Mutating a nanobody against the mono-oxygenase ydhR

The target is ydhR, a mono-oxygenase from Pseudomonadota. The site is a largely nonpolar, mostly helical surface that also includes a few charged side chains.

Target sequence: MQDTPLFTEIVAFAIPQGMSRDEVLAAYAASAPIWREHPELIRKNYLLDLDGRRGGGVYLWRSRAAAVEAHGPAFRARINAAFGAEPAISIFETPLIVDNAPVPA

Starting nanobody: QVQLQESGGGLVQPGGSLRLSCAASGFTLGNVVMSWVRQAPGEGREWVSSINMKGGSTYYADSVKGRFTIARDNVKNTLYLLMDSLKSDDTAVYYCARYDFDTFRASWGQGTQVTVSS

One part of the site runs from target Ala26 through Pro33 and Ile34 to Arg36 and Glu37. The other includes target Phe75, Arg78, Ile79, Ala82 and Phe83. Nothing here is measured: all structures and effects on binding are a model's predictions.

Mutations are always in the binder, and each mutant is built on and compared with the reference, the best design so far. Numbering is sequential along each chain, not by an antibody scheme.

What does Tyr99→Met/Phe104→Met do? In the binder's CDR3 loop, Tyr99 lies against target Ala27, Ala30, Ser31 and Ile34, while Phe104 nestles among target Phe75, Arg78, Ile79, Ala82 and Phe83.

Prediction: The mutant is disfavored by the calculation and has no reliable pose. Methionine is hydrophobic, but a flexible chain may be a poor substitute for a broad, rigid ring.

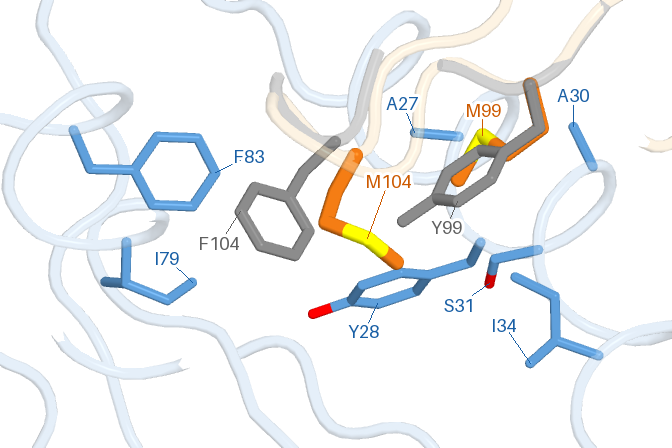
Tyr99→Met/Phe104→Met is overlaid on the reference pose, with old side chains gray, new ones orange and target residues, including Ile34 and Phe83, blue. Throughout, dashed lines are the polar contacts of just the one model drawn; the discussion ignores those that don't recur across predictions.

How does Thr103→Ile/Phe104→Tyr fare? Binder Thr103 only grazes target Ala82 and Phe83, part of the cluster around binder Phe104.

Prediction: Predicted affinity falls, and the placement is uncertain. The added hydroxyl may suit the nonpolar cluster poorly, though the isoleucine could also be responsible.

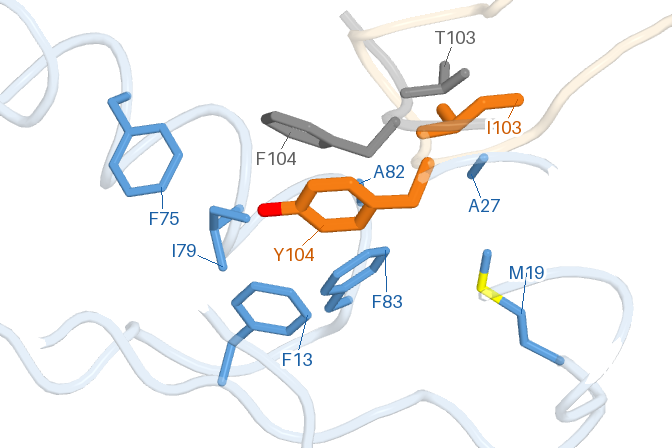
Thr103→Ile/Phe104→Tyr is overlaid near target Phe75, Ile79 and Phe83.

What follows from Ser35→Phe/Ser50→Ile/Tyr99→Arg/Phe104→Trp? Besides the two CDR3 rings, this replaces Ser35, which brushes target Ala30 and Pro33, and Ser50, which rests on that proline.

Prediction: The combination is computed to be unfavorable, with no dependable contacts. Larger side chains may crowd the interface, and arginine brings charge to a mostly nonpolar patch.

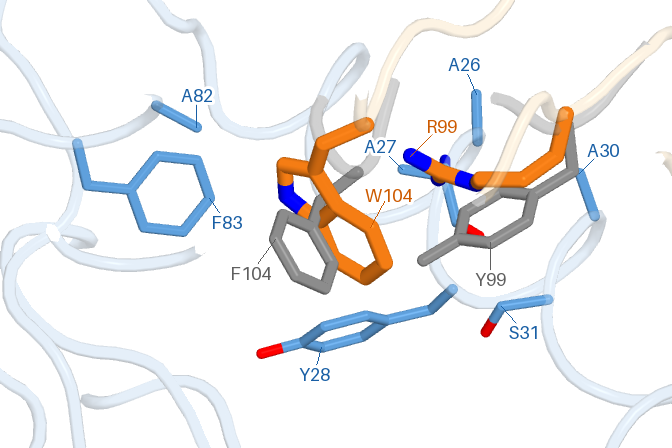
Tyr99→Arg/Phe104→Trp is overlaid near target Ala27, Ala30 and Phe83.

What about Ser50→Lys/Tyr99→Ser/Phe104→Asp/Arg105→Leu? Binder Arg105 leans on target Met19, and the other three meet target Pro33, Ile34 and Phe83, among others.

Prediction: Predicted binding is reduced, and no clear pose emerges. Exchanging both rings for small polar groups probably gives up much of the buried nonpolar surface.

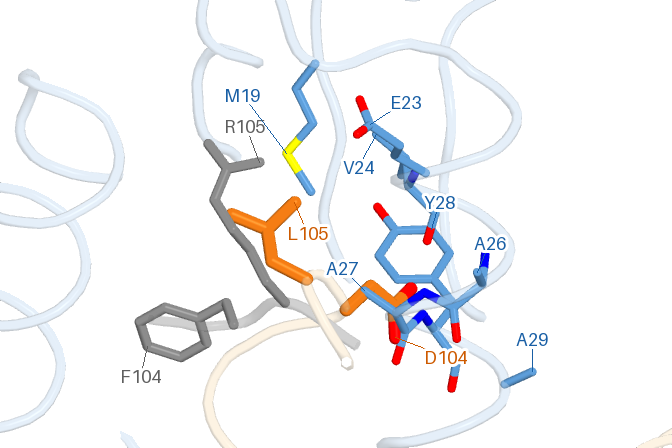
Phe104→Asp/Arg105→Leu is overlaid near target Met19, Glu23 and Ala27.

How does Phe104→Leu/Arg105→Lys compare? The old residues touch the target's Phe75–Phe83 cluster and Met19, respectively.

Prediction: It comes out behind in the prediction, without a settled pose. Hydrophobicity and charge are both preserved, so shape seems to matter at one or both positions.

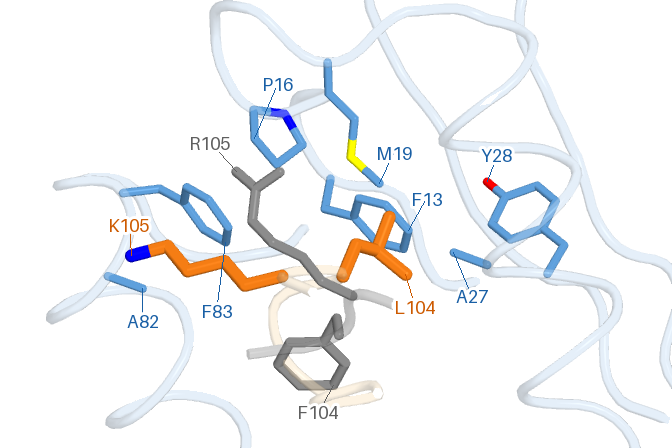
Phe104→Leu/Arg105→Lys is shown with target Met19, Ala82 and Phe83.

What is the effect of Tyr59→Gln/Phe101→Ile/Phe104→Trp/Arg105→Lys? Along with the same two positions, it alters Tyr59 in CDR2, which lies along target Arg36 and Glu37, and Phe101, which bridges target Ile34 and Arg78.

Prediction: Predicted affinity falls, leaving the geometry unclear. Two aromatic contacts are removed, and tryptophan may be too large for the space phenylalanine fills.

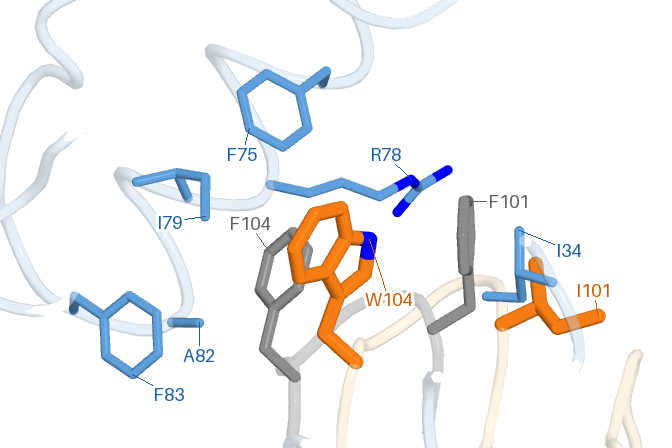
Phe101→Ile/Phe104→Trp appears with target Ile34, Arg78 and Phe83.

Where does Tyr59→Arg/Asp102→Phe/Phe104→Lys/Arg105→Lys lead? Binder Asp102 skims target Arg78 and Ala82, while the others make the contacts just described.

Prediction: The calculation disfavors it and cannot place it reliably. A lysine facing the nonpolar cluster is one plausible cause. The starting nanobody remains the reference.

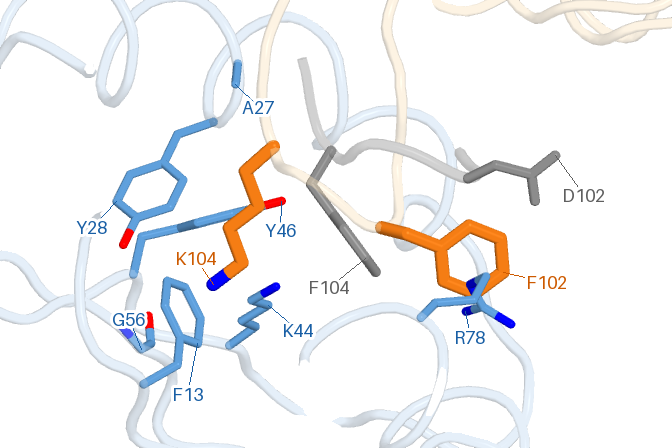
Asp102→Phe/Phe104→Lys is overlaid near target Phe13, Tyr28 and Arg78.

What does Phe101→Tyr/Asp102→Leu/Thr103→Ser/Ala106→Leu do? Binder Phe101 spans target Ile34 and Arg78, its next two neighbors make only light contact, and binder Ala106 scarcely reaches target Ala26, Ala27 and Ala30.

Prediction: Predicted binding is improved, and all four mutations enter the reference. Leu106 sits against those three target alanines, Tyr101 and Leu102 lie on target Arg78, and Ser103 stays marginal. Some packing is lost: binder Trp47, Ser50, Tyr99 and Tyr101 no longer rest on target Arg36, Pro33, Ala27 and Ile34, respectively. The leucines may more than compensate by covering underused surface, including the arginine's hydrocarbon stem, but no mutation is tested alone.

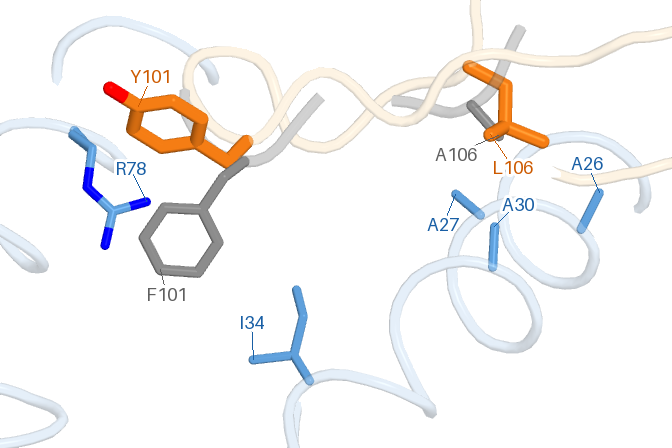
Phe101→Tyr/Ala106→Leu is shown with target Ala26, Ala27, Ala30, Ile34 and Arg78.

How does Asn52→Tyr/Ser57→Val fare? In CDR2, Asn52 touches target Pro33 and hydrogen-bonds to its backbone, while Ser57 hydrogen-bonds to target Glu37.

Prediction: It comes out far behind in the prediction, with no trustworthy pose. Both hydrogen-bonding side chains are replaced, but their separate effects cannot be told apart.

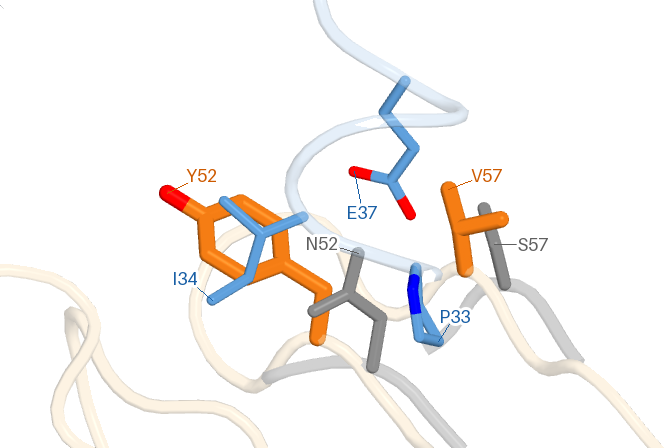
Asn52→Tyr/Ser57→Val appears with target Pro33, Ile34 and Glu37.

What happens with Ser57→Leu/Tyr99→Arg/Tyr101→His/Ser103→Gly? Ser57 bonds to target Glu37, Tyr99 covers target Ala30, Ser31 and Ile34, Tyr101 meets target Arg78, and Ser103 is peripheral.

Prediction: Predicted affinity falls steeply, and the new contacts are uncertain. Arginine may again be a poor match for the patch under Tyr99, and leucine cannot keep the serine's hydrogen bond.

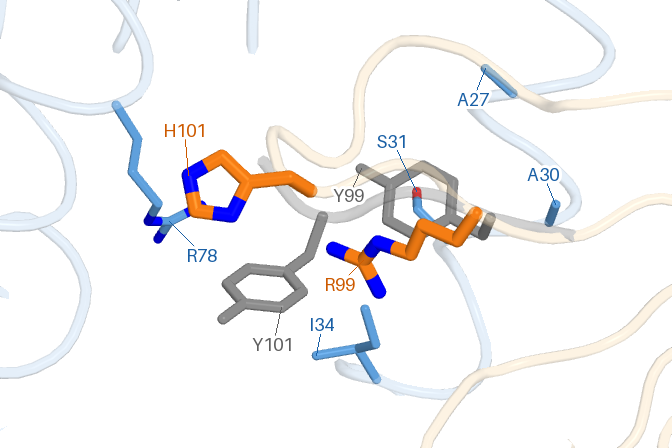
Tyr99→Arg/Tyr101→His is overlaid near target Ala30, Ile34 and Arg78.

And Met53→Phe/Tyr59→Ser/Tyr99→Val/Leu102→Ile? Met53 grazes target Ile34, which binder Tyr99 covers. Tyr59 now rests on target Pro33 and Arg36 and hydrogen-bonds to target Glu37, while Leu102 lies on target Arg78.

Prediction: The set is computed to be strongly unfavorable and lacks a clear pose. Serine and valine are probably too short to cover what the tyrosines do.

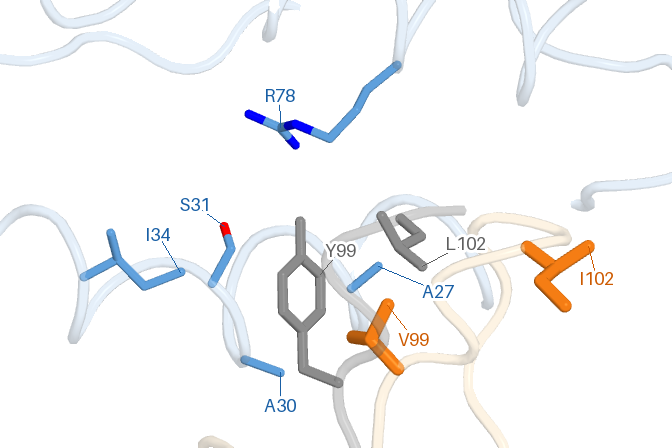
Tyr99→Val/Leu102→Ile is overlaid near target Ser31, Ile34 and Arg78.

What comes of Val33→Asp/Ser57→Gly/Leu102→Lys/Ser103→Lys? Binder Val33, in CDR1, sits against target Pro33 and Ile34, and the others lie by target Glu37, Arg78 and Ala82, respectively.

Prediction: Predicted binding is greatly reduced, with the placement unresolved. Burying an aspartate is likely to be costly, and the lysines may repel target Arg78.

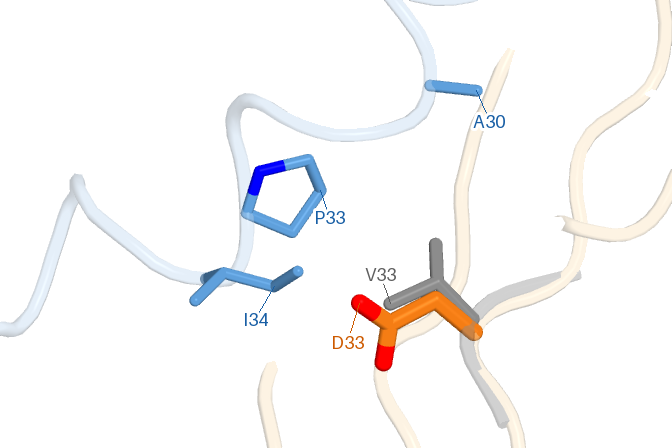
Val33→Asp is overlaid near target Ala30, Pro33 and Ile34.

How does Ser57→Arg/Tyr59→Gln/Ser103→Val/Arg105→Ile compare? Ser57 and Tyr59 both bond to target Glu37, Ser103 makes little contact, and Arg105 touches target Met19 and forms a salt bridge with target Glu23.

Prediction: It is strongly disfavored by the calculation, which finds no firm pose. Disturbing several polar contacts at once could explain this.

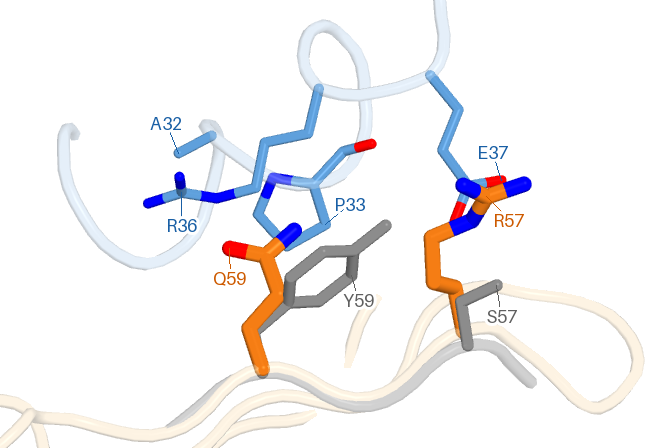
Ser57→Arg/Tyr59→Gln is overlaid near target Pro33, Arg36 and Glu37.

What does Gly30→Lys/Asn52→Tyr do? Binder Gly30 has no lasting contact with the target, whereas Asn52 bonds to the backbone of target Pro33.

Prediction: Predicted affinity falls sharply. With no reliable pose, the contacts do not show which mutation is responsible.

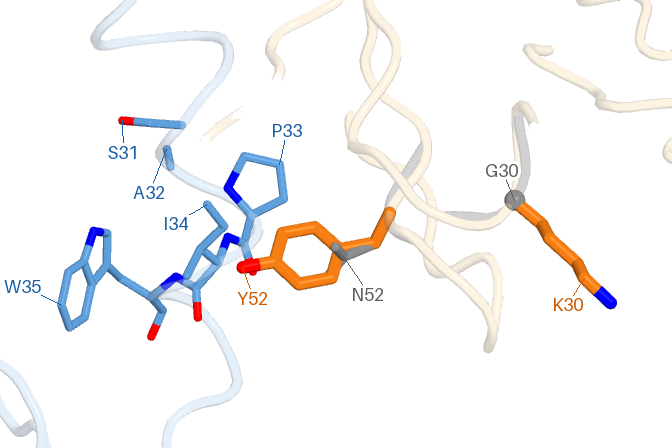
Gly30→Lys/Asn52→Tyr is overlaid near target Pro33, Ile34 and Trp35.

What about Asn52→Tyr/Arg105→Lys? The old residues supply the hydrogen bond to target Pro33 and the salt bridge to target Glu23.

Prediction: The pair is computed to be unfavorable, and its geometry is uncertain. Lysine keeps the charge but may not match arginine's reach, and the tyrosine's role remains open.

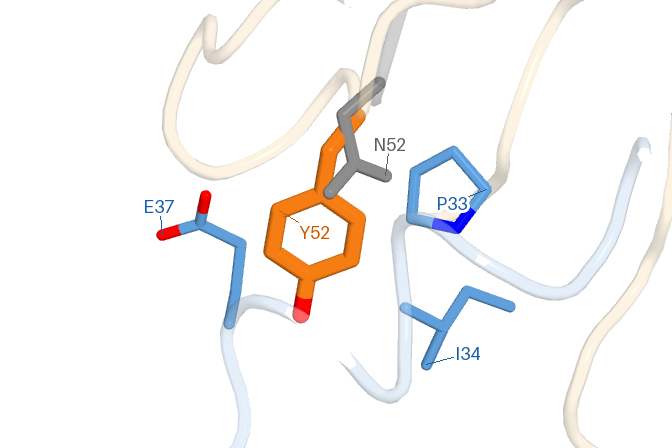
Asn52→Tyr is shown with target Pro33, Ile34 and Glu37.

How does Asn52→Tyr/Gly55→Asn fare? Asn52 engages target Pro33, while nearby binder Gly55 makes no consistent contact.

Prediction: It comes out far ahead in the prediction and becomes the reference. Tyr52 lies against target Pro33 and Ile34, and Asn55 has no steady partner on the target. Binder Tyr99 regains target Ala27, and binder Tyr101 reaches target Ile34 and Trp35. Both hydrogen bonds to target Glu37 disappear, as does a contact between binder Trp47 and target Ala29.

A ring suits a proline and isoleucine surface, yet the same tyrosine is disfavored with three other partners. Asn55 may shape CDR2 to accommodate it, or those partners may carry costs of their own.

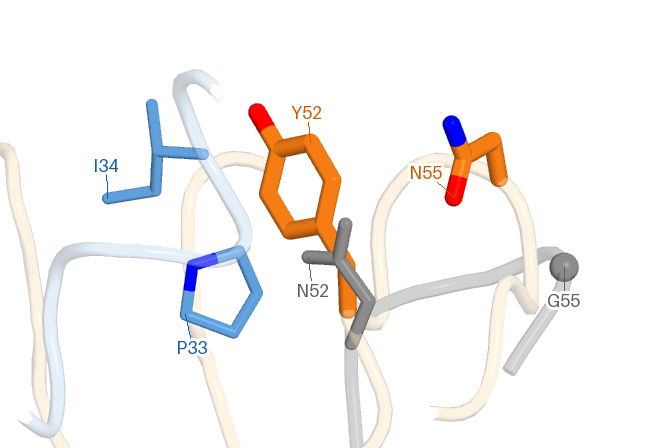
Asn52→Tyr/Gly55→Asn appears with target Pro33 and Ile34.

What follows from Val33→Gln/Ser50→Ile/Tyr59→Gln/Phe104→Tyr? The first three positions touch target Pro33, Ser50 only faintly, and Phe104 sits among target Phe75, Arg78, Ile79 and Phe83.

Prediction: Predicted binding is much reduced, and the pose is unsettled. New polar groups at both nonpolar patches are a likely cause.

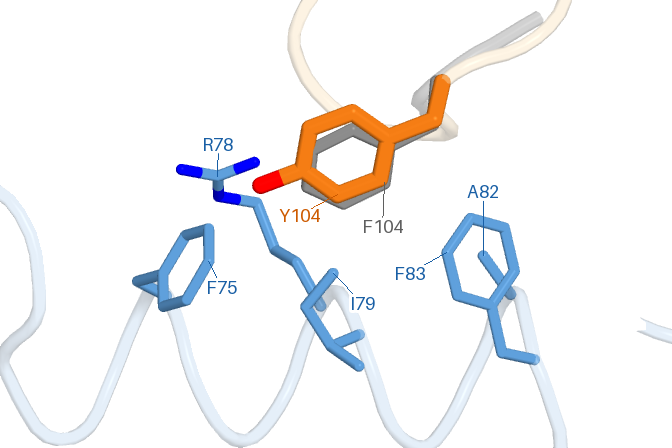
Phe104→Tyr is overlaid near target Phe75, Ile79 and Phe83.

What is the effect of Tyr52→Asn/Leu102→Asp, which restores two starting residues? Tyr52 covers target Pro33 and Ile34, and Leu102 meets target Arg78 through both packing and a backbone hydrogen bond.

Prediction: The calculation strongly disfavors it. Asn52 recovers its bond to the backbone of target Pro33 but lacks the ring's packing. Asp102 keeps only the backbone bond to target Arg78, forming no salt bridge, and binder Tyr101 loses its own backbone bond to that arginine. Across the pair, nonpolar coverage appears to be worth more than polar pairing.

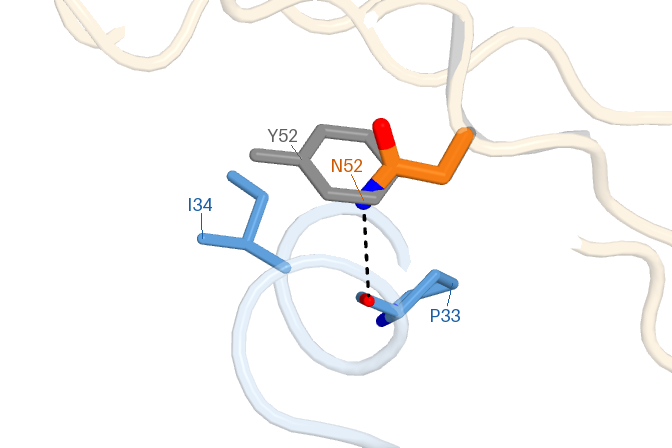
Tyr52→Asn is shown with target Pro33 and Ile34.

Where does Tyr52→Leu/Tyr99→Leu/Tyr101→Met/Phe104→Trp lead? The three tyrosines surround target Ile34, and Phe104 occupies the cluster around target Ile79.

Prediction: Predicted affinity falls markedly, with no dependable pose. All the replacements are hydrophobic, which suggests that ring shape and size matter too.

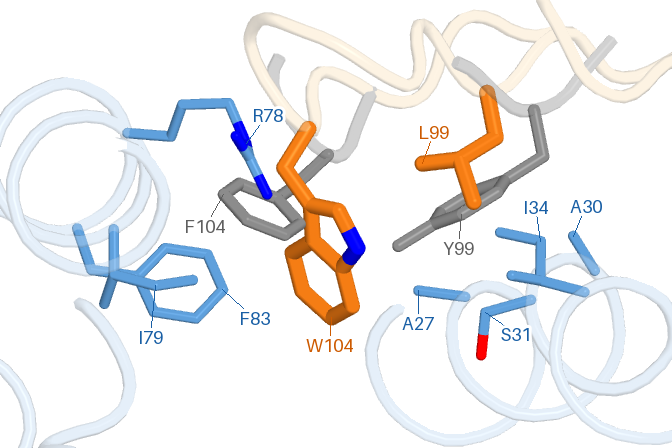
Tyr99→Leu/Phe104→Trp appears with target Ala30, Ile34, Ile79 and Phe83.

The best design overall carries Asn52→Tyr/Gly55→Asn/Phe101→Tyr/Asp102→Leu/Thr103→Ser/Ala106→Leu. It comes out far ahead of the start in the prediction, and its interface is modelled with confidence.

Final sequence: QVQLQESGGGLVQPGGSLRLSCAASGFTLGNVVMSWVRQAPGEGREWVSSIYMKNGSTYYADSVKGRFTIARDNVKNTLYLLMDSLKSDDTAVYYCARYDYLSFRLSWGQGTQVTVSS

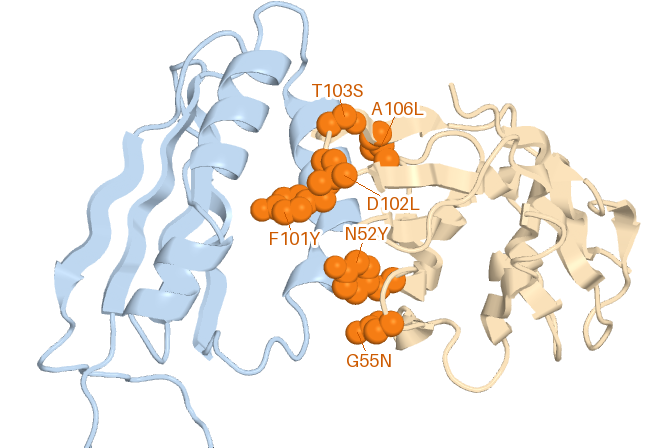
The final complex shows the target in pale blue and the binder in pale orange, with side chains that differ from the start as orange spheres.

Against this target, the predictions favor close aromatic and aliphatic coverage. Binder Val33, Tyr52 and Tyr59 gather around target Pro33, although Tyr52 is favored only in the company of Asn55. Binder Tyr99 lies along the target helix from Ala27 to Ile34, and binder Phe104 fills the cluster of target Phe75, Ile79 and Phe83. Binder Tyr101 covers target Ile34 and Trp35, and joins Leu102 in making backbone hydrogen bonds to target Arg78. Binder Leu102 and Leu106 add nonpolar contact with target Arg78 and Ala26, respectively.

Every mutant that replaces binder Val33, Tyr59, Tyr99, Phe104 or Arg105 is disfavored, though always with other mutations present, while the hydrogen bonds to target Glu37 appear dispensable. The predictions therefore favor keeping the rings at their present size, offering leucine-like side chains where contact is thin, and avoiding charged or small polar residues against the nonpolar patches.